Edit-by-edit notes on a three-helix minibinder against an Hsp90 ATPase activator homologue-like domain

The target is Activator of Hsp90 ATPase homologue 1/2-like C-terminal domain-containing protein.

Target sequence: MTETYVATATITIDAAPSHVWSVLTDRDAIKEFMFGTEVSTDWIVGGPIIWRGMWEGREYQDRGTILELEPGQRFVHTHFSGLSGQDDKPENYHTLTWTLDESEAGKTQLTLSQDNNATPEEAEHSKAMWESLVKSVKEIAERA

Starting binder, 70 residues: GDDDDVDADGLTKKQLRKLQRKAKELPDEFFRRLKAGEDTDEVIDWLNAEMRKLPASAASSGYPYLLRNQ

Both the structures and the effects described here were computed, the effects from scores of the modelled interface, and nothing was measured in an experiment.

The first mutant combines Ser60→Ala with Tyr65→Trp, both on helix 3 of the binder. It is predicted to be deleterious. In the baseline, Ser60 pairs backbone to backbone with target Phe35, packs against Gly36, and uses its side chain to hydrogen-bond the backbone of Met54. Tyr65 lies against target Trp55. The mutant gives no reliable binding pose, so its new contacts can't be read. One likely factor is that alanine has no hydroxyl to keep the Met54 bond, but the edits aren't separated. The baseline stays as it was.

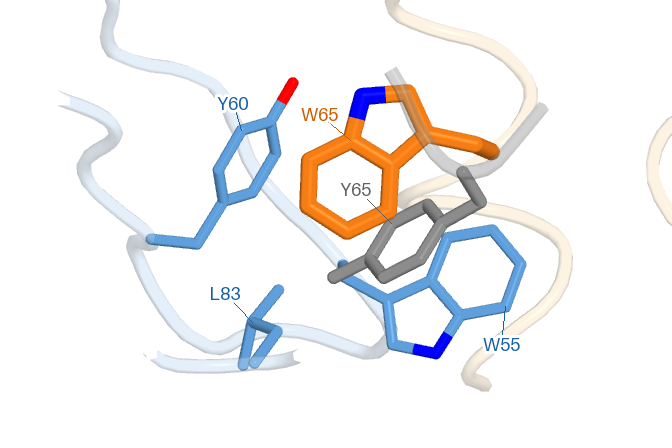
Close-up of Tyr65→Trp laid onto the earlier design's pose, with the old side chain gray, the new one orange, and target residues Trp55, Tyr60 and Leu83 blue. Only one of the repeated predictions is pictured each time, with dashes for its possible hydrogen bonds; the description keeps to bonds found in a majority of the models.

The next mutant carries Tyr63→Trp and Leu66→Ser, again on helix 3. By the score it is inferior to the baseline, which is kept. Tyr63 starts out packed on target Met34, and Leu66 on target Met129. No trustworthy pose comes back for the mutant. Serine is small and polar, so it probably gives up the greasy contact with Met129. What the tryptophan does can't be judged from this pair.

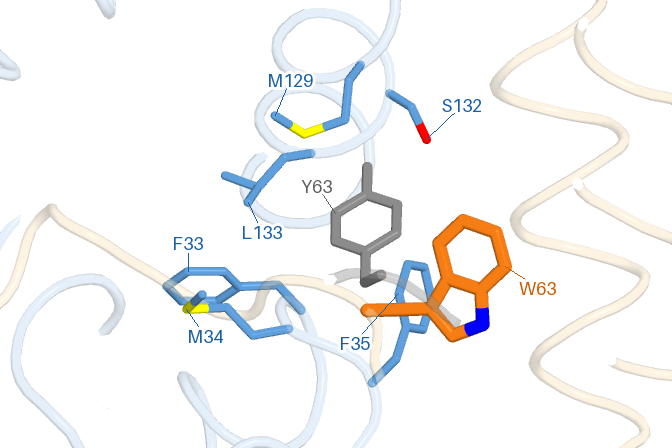
Close-up of Tyr63→Trp laid onto the earlier design's pose, near target residues Met34, Phe35, Met129 and Leu133.

Asp41→Gly, on helix 2, is then paired with Arg68→Lys in the C-terminal loop. This mutant is predicted to be deleterious, and the baseline doesn't change. Both original residues sit at the margin: Asp41 only grazes target Lys135, and Arg68 only grazes target Leu83. The glycine removes a negative charge near a lysine, which may cost a little, while the lysine keeps the positive charge of the arginine. With such slight contacts and no dependable pose for the mutant, the result stays largely unexplained.

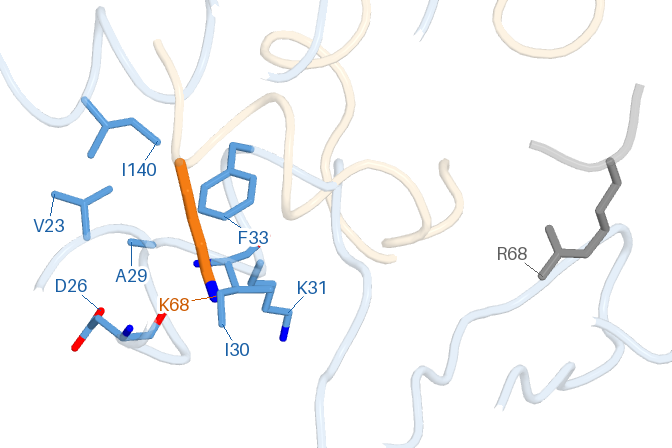
Close-up of Arg68→Lys laid onto the earlier design's pose, with target residues including Asp26, Lys31 and Phe33.

Ala8→Glu, in the N-terminal loop, goes together with Tyr63→Trp on helix 3. The pair is predicted to be beneficial, so both edits are carried into the new baseline. Position 8 has no lasting target contact before or after. Position 63 changes a lot: the tyrosine packs on target Met34 alone, while the tryptophan packs on Met34, Phe35, Trp130 and Leu133. A larger aromatic surface suits this greasy patch, which is a plausible reason for the gain, though Glu8 hasn't been tested apart from it.

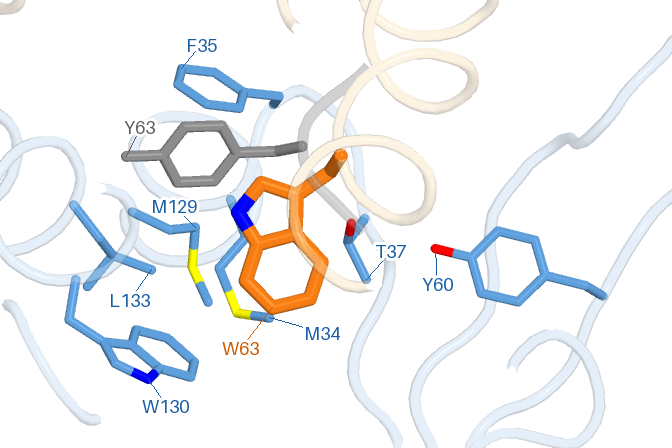
Close-up of Tyr63→Trp with target residues Met34, Phe35, Trp130 and Leu133.

On that baseline, the next mutant has Leu47→Gln on helix 2 and Gln70→Arg at the C-terminal end. It is strongly deleterious by prediction, and neither edit is kept. Leu47 lightly touches target Ser132, and Gln70 packs on target Glu122 and His125. The modelled complex is no longer settled enough to show what replaces these contacts. An arginine near Glu122 looks reasonable on charge alone, so the old contacts don't account for the size of the drop.

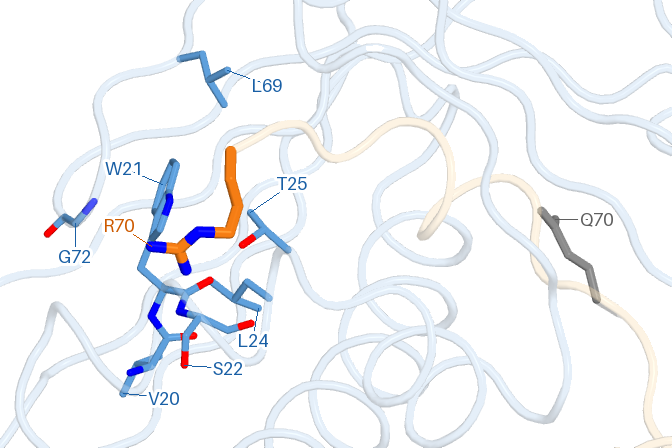
Close-up of Gln70→Arg laid onto the earlier design's pose, with target residues including Trp21, Ser22 and Leu69.

Met51→Glu on helix 2 is combined with Ser60→Thr on helix 3. The prediction is neutral, and the baseline is retained. Met51 packs on target Phe35, whereas Glu51 forms a salt bridge with target Arg52. Ser60 loses its backbone pairing with Phe35, its packing on Gly36 and Gly53, and its side-chain bond to the Met54 backbone; Thr60 merely brushes target Arg27. The binder sits in a different pose, so this is a different way of docking rather than a like-for-like swap. The new charge pair may help offset what is lost.

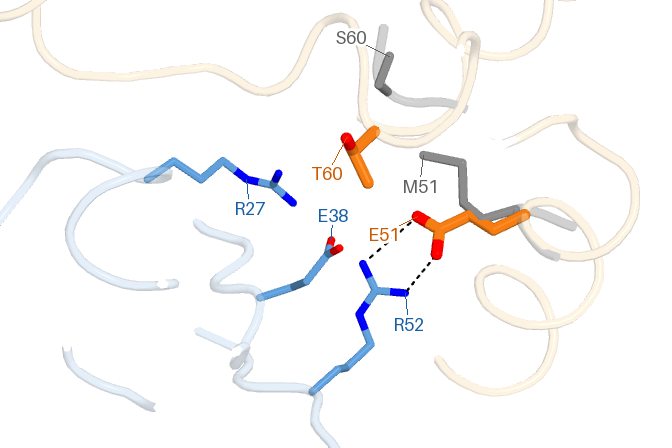
Close-up of Ser60→Thr and Met51→Glu, the old binder laid onto the new pose, with target residues Arg27, Glu38 and Arg52.

Gln20→Glu on helix 1 and Gly62→Ala on helix 3 come next. This mutant is far superior by the score, and both edits join the baseline. Their direct contacts hardly explain it: residue 20 goes from grazing target Met54 and Gly57 to grazing Gly57 only, and residue 62 touches nothing steadily either way. Around them, Leu47 now packs on Phe35, Ala56 on Gly36 and Ser57 on Met54. In exchange, Lys24 loses its salt bridge with Glu56, Ser60 its packing on Gly36, and Ser61 its side-chain bond to the Met54 backbone. Alanine generally suits a helix better than glycine, so a firmer helix 3 is one possible reason.

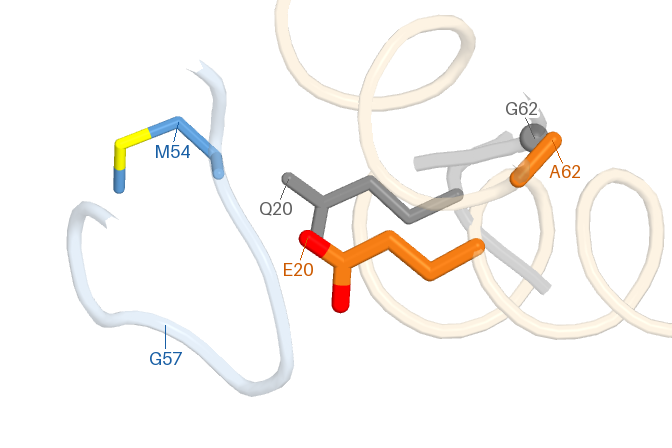
Close-up of Gln20→Glu and Gly62→Ala with target residues Met54 and Gly57.

Asp7→Asn in the N-terminal loop is tried with Tyr65→Glu on helix 3. The outcome is predicted to be neutral, so the baseline remains. Residue 7 has no steady target contact in either form. Tyr65 hydrogen-bonds target Trp55, while Glu65 packs against it. Nearby, Lys24 packs on Trp55 and regains its salt bridge with Glu56, and Ser61 regains its side-chain bond to the Met54 backbone. Ser57 lets go of Met54, and Ser61 stops packing on Trp55. These gains and losses may roughly cancel.

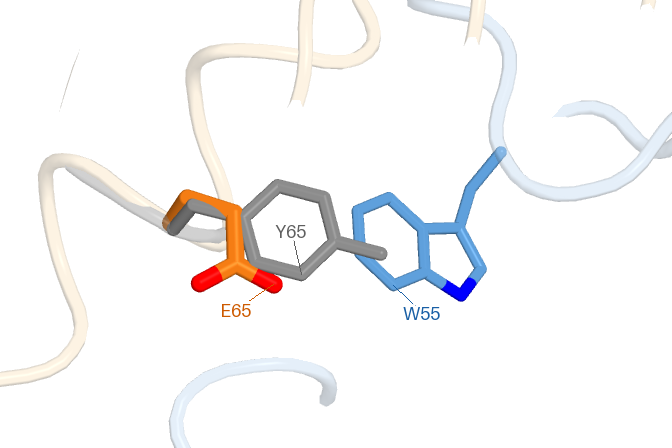
Close-up of Tyr65→Glu with target residue Trp55.

Another helix 3 pair follows, Ala59→Tyr with Tyr65→Met. It is predicted to be strongly deleterious and is dropped. Ala59 is a small residue packed on target Phe35, and Tyr65 hydrogen-bonds target Trp55. The model finds no convincing placement for the mutant. Tyrosine is far bulkier than alanine, so crowding beside Phe35 is a fair suspicion. The methionine also gives up the tyrosine's polar group, and its share of the damage isn't known.

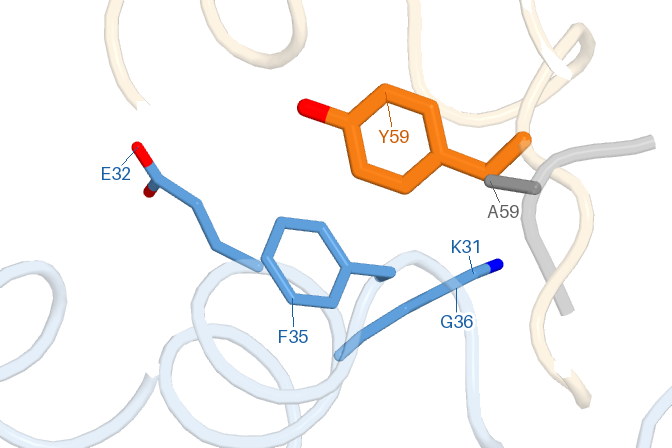
Close-up of Ala59→Tyr with target residues Lys31, Glu32, Phe35 and Gly36.

Pro27→Val on helix 1 is then paired with Tyr65→Glu. The score puts this mutant level with the baseline, a neutral prediction, and the baseline stands. Residue 27 makes no lasting target contact as proline or as valine. Glu65 again replaces the hydrogen bond to Trp55 with packing on the same residue. Elsewhere, the backbone of Leu66 gains a hydrogen bond to target His125, and Leu67 packs on target His79. Those additions don't show up as a better score, and the contacts don't say why.

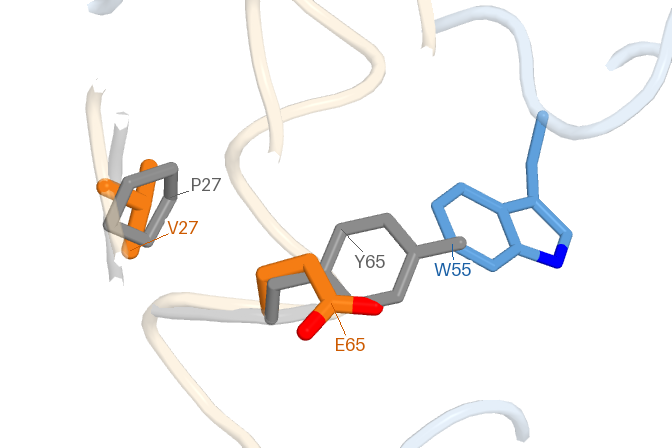
Close-up of Tyr65→Glu and Pro27→Val with target residue Trp55.

Ser60→Ala returns on the current baseline, now with Asn69→His in the C-terminal loop. The mutant is far inferior by the score, and neither edit is kept. Ser60 here pairs backbone to backbone with Phe35, packs on Gly53, bonds the Met54 backbone through its side chain, and bonds target Tyr60 through its own backbone. Asn69 barely reaches target His125. No reliable pose emerges. The missing serine hydroxyl is again a sensible suspect, since alanine can't replace its bond to Met54, though the histidine isn't cleared.

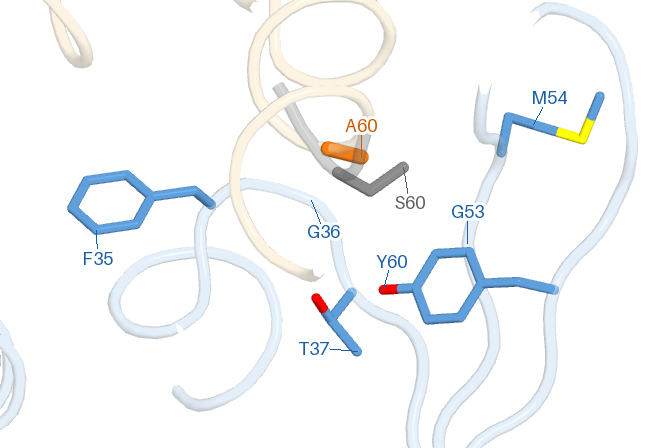
Close-up of Ser60→Ala with target residues Phe35, Gly36, Gly53, Met54 and Tyr60.

Ser61→Tyr and Leu67→Asn, both on helix 3, make up the following mutant. It is predicted to be strongly deleterious, leaving the baseline unchanged. Ser61 pairs backbone to backbone with target Met54 and packs on Trp55; Leu67 packs on target Met129. The mutant's pose is too uncertain to read. The likely trouble is a mismatch in both places, with a bulky ring where a small residue fits closely and a polar side chain facing a greasy methionine.

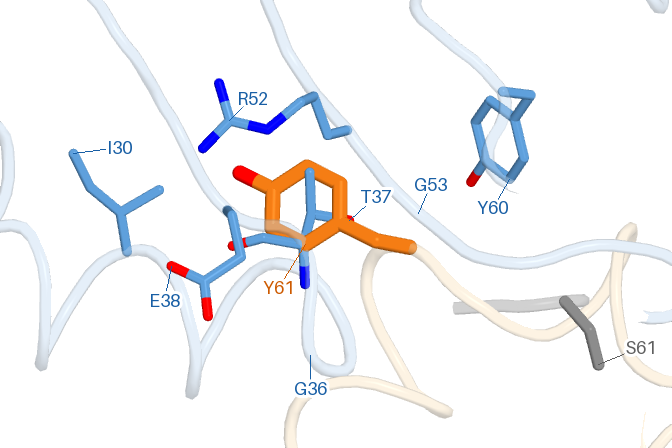
Close-up of Ser61→Tyr laid onto the earlier design's pose, with target residues including Gly36, Thr37, Gly53 and Tyr60.

Pro64→Asp is tested with Leu67→Val, once more on helix 3. Prediction calls it strongly deleterious, and the baseline holds. Pro64 packs on target Trp55 and Leu83, and Leu67 on target Met129. As modelled, the mutant has no clear binding position. A charged aspartate is a poor match for the largely nonpolar surface of Trp55 and Leu83, which may be the main cost. Valine stays greasy but is shorter than leucine, and its effect can't be split off.

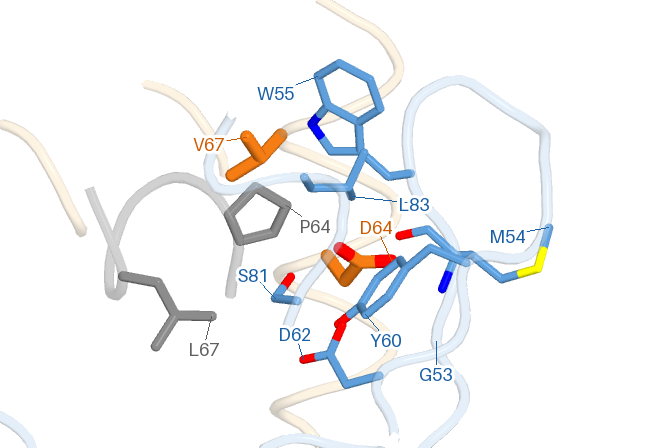
Close-up of Pro64→Asp and Leu67→Val laid onto the earlier design's pose, with target residues including Met54, Trp55, Leu83 and Tyr60.

Ile44→Val on helix 2 goes with Leu66→Ala on helix 3. This mutant is far inferior by the score and isn't adopted. Here the contacts can be read. Val44 keeps the packing of Ile44 on target Glu131, Ser132 and Lys135. Leu66 packs on target Phe35 and Met129, but Ala66 reaches nothing steadily. Phe31 gains packing on Met129 and Asn48 on Ser132, while Leu47 loses Phe35, Ala56 loses Gly36 and Ser60 loses Gly53. The short alanine at 66 is the likelier problem, because position 44 looks unchanged.

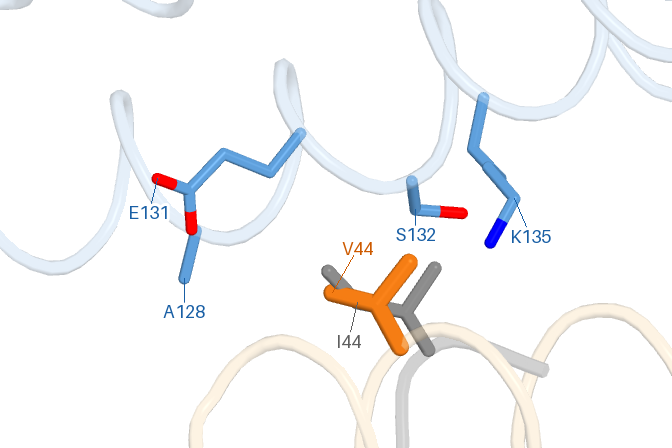
Close-up of Ile44→Val with target residues Ala128, Glu131, Ser132 and Lys135.

Two aromatic swaps come together next: Phe31→Trp on helix 1 and Trp63→Phe on helix 3. The result is predicted to be strongly deleterious, so Phe31 and Trp63 stay. Phe31 packs on target His125. Trp63 packs on Met34, Phe35, Met129, Trp130 and Leu133, and its side chain hydrogen-bonds both Thr37 and the backbone of Met34. The mutant's pose can't be trusted. Phenylalanine is smaller and has no polar group for those hydrogen bonds, which probably hurts, although the larger ring at 31 may contribute.

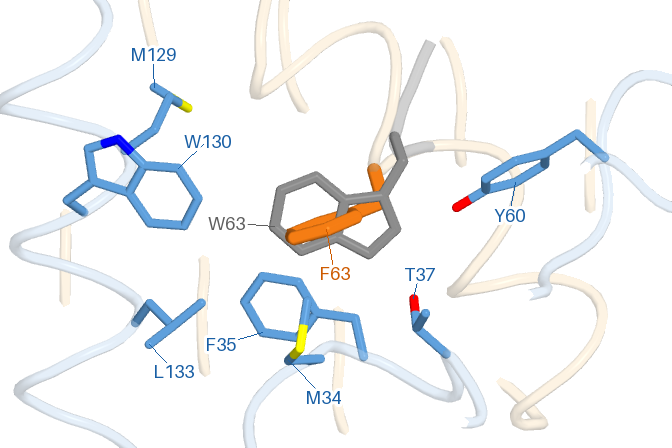
Close-up of Trp63→Phe with target residues Met34, Phe35, Thr37, Trp130 and Leu133.

Lys35→Glu at helix 1 is combined with Met51→Leu on helix 2. The mutant is predicted to be deleterious, and the baseline is kept. Glu35 gains a hydrogen bond to target His125 where Lys35 had no steady contact, and Leu51 still packs on Phe35 as Met51 did. Phe30 also gains Met129, and Asn48 gains Phe35. Against that, Leu47 loses Phe35, Ala56 loses Gly36, Ser57 loses Met54, and binder Glu8 comes close to target Glu38, a like charge. The lost packing may outweigh the new contacts.

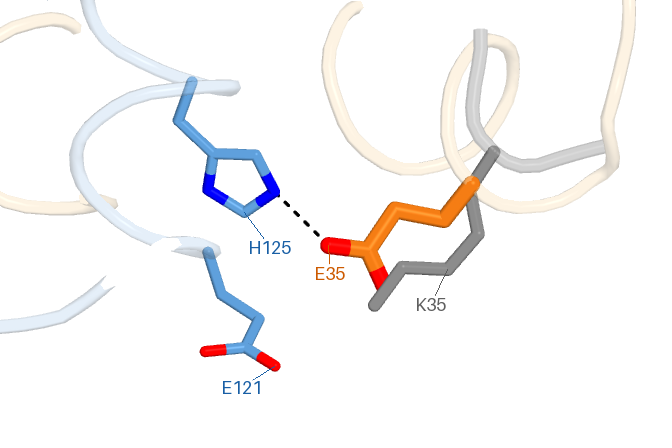
Close-up of Lys35→Glu with target residues Glu121 and His125.

Ile44→Met on helix 2 is paired with Ala56→Ile at helix 3. By prediction the mutant is strongly deleterious, and the baseline stays put. Ile44 packs on target Glu131, Ser132 and Lys135, and Ala56 packs on target Gly36. No firm pose is available for the mutant. Isoleucine is much larger than alanine, so it may not fit against Gly36. The flexible methionine at 44 could also matter, and the pair leaves that open.

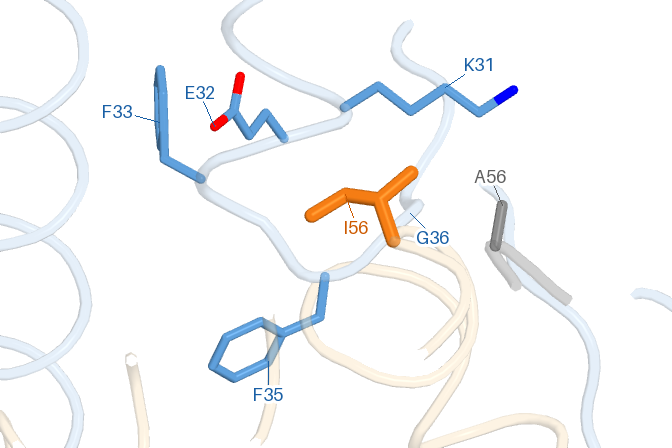
Close-up of Ala56→Ile laid onto the earlier design's pose, with target residues Lys31, Glu32, Phe33, Phe35 and Gly36.

Asp7→Asn and Pro27→Val now appear together, with Tyr65 left in place. The pair is predicted to be beneficial, and both edits enter the baseline. Neither residue has a steady target contact before or after, so any effect must be indirect. The visible change is at Glu20, which now packs on target Trp55 and hydrogen-bonds the backbone of Gly57 through its side chain. Proline often fits poorly inside a helix, so valine may let helix 1 settle better, but the contacts don't prove it.

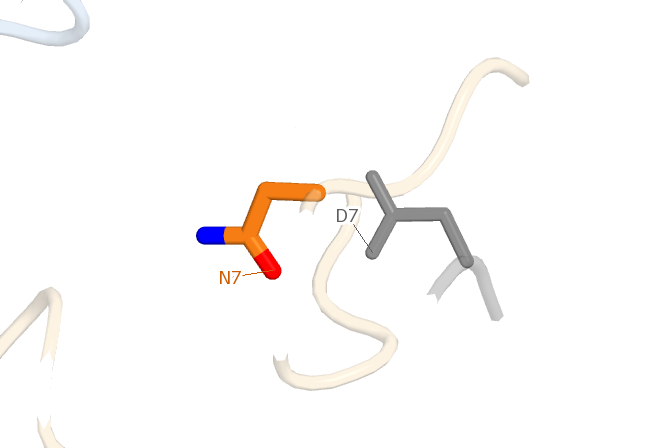
Close-up of Asp7→Asn, the old binder laid onto the new pose, with no target residue close enough to be drawn.

That last mutant is the overall best. It carries Asp7→Asn, Ala8→Glu, Gln20→Glu, Pro27→Val, Gly62→Ala and Tyr63→Trp, and is predicted to be far superior to the starting design.

Final binder sequence: GDDDDVNEDGLTKKQLRKLERKAKELVDEFFRRLKAGEDTDEVIDWLNAEMRKLPASAASSAWPYLLRNQ

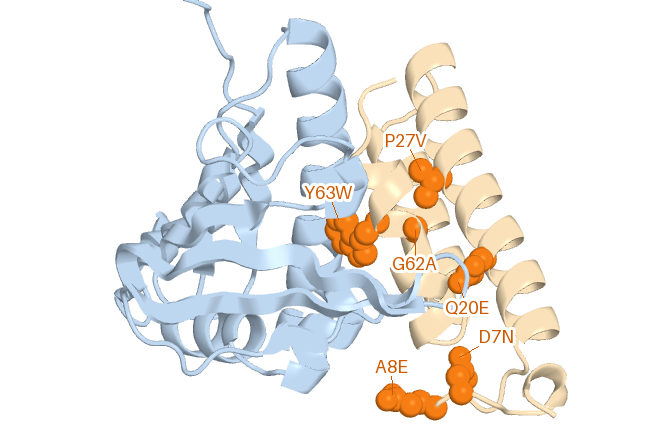
The whole final complex, with the target pale blue, the binder pale orange, and the side chains that differ from the start shown as orange spheres.

What does this target want from a binder? The predictions favor a close-fitting helix 3 above all. Position 63 favors a large aromatic that can also hydrogen-bond: tryptophan reaches the patch around Met34, Phe35, Trp130 and Leu133, and phenylalanine appears in a strongly deleterious pair. Positions 66 and 67 favor leucine against Met129; shorter or polar replacements do badly at both, always with a partner edit present.

Small residues are favored where the helix runs close to the target. That means alanine at 56 and 59, beside Gly36 and Phe35, and serine at 60 and 61, near Phe35, Met54 and Trp55. Bulk at 56, 59 or 61 goes with large predicted losses, and so does losing the hydroxyl at 60 on the improved baseline. Threonine at 60 is neutral only in a different pose. Proline at 64 suits Trp55 and Leu83 better than a charge seems to. Position 65 is more forgiving, since glutamate there is neutral in both pairs tried.

On helix 2, a branched greasy residue at 44 keeps its packing on Glu131, Ser132 and Lys135, and a greasy residue at 51 keeps Phe35. Asp45 and Arg52 form salt bridges with Lys135 and with Glu32 and Glu139, which makes them sensible to keep, though neither was varied. On helix 1, glutamate at 20 can reach Trp55 and Gly57.

The things to avoid are bulk beside Gly36 and Phe35, polar or shortened side chains facing Met129, and charge against Trp55 and Leu83. It also pays not to ignore residues away from the interface, because edits at 7, 27 and 62 belong to predicted gains without touching the target steadily. Nearly all of this comes from paired edits, so single edits would be the way to find out which partner matters.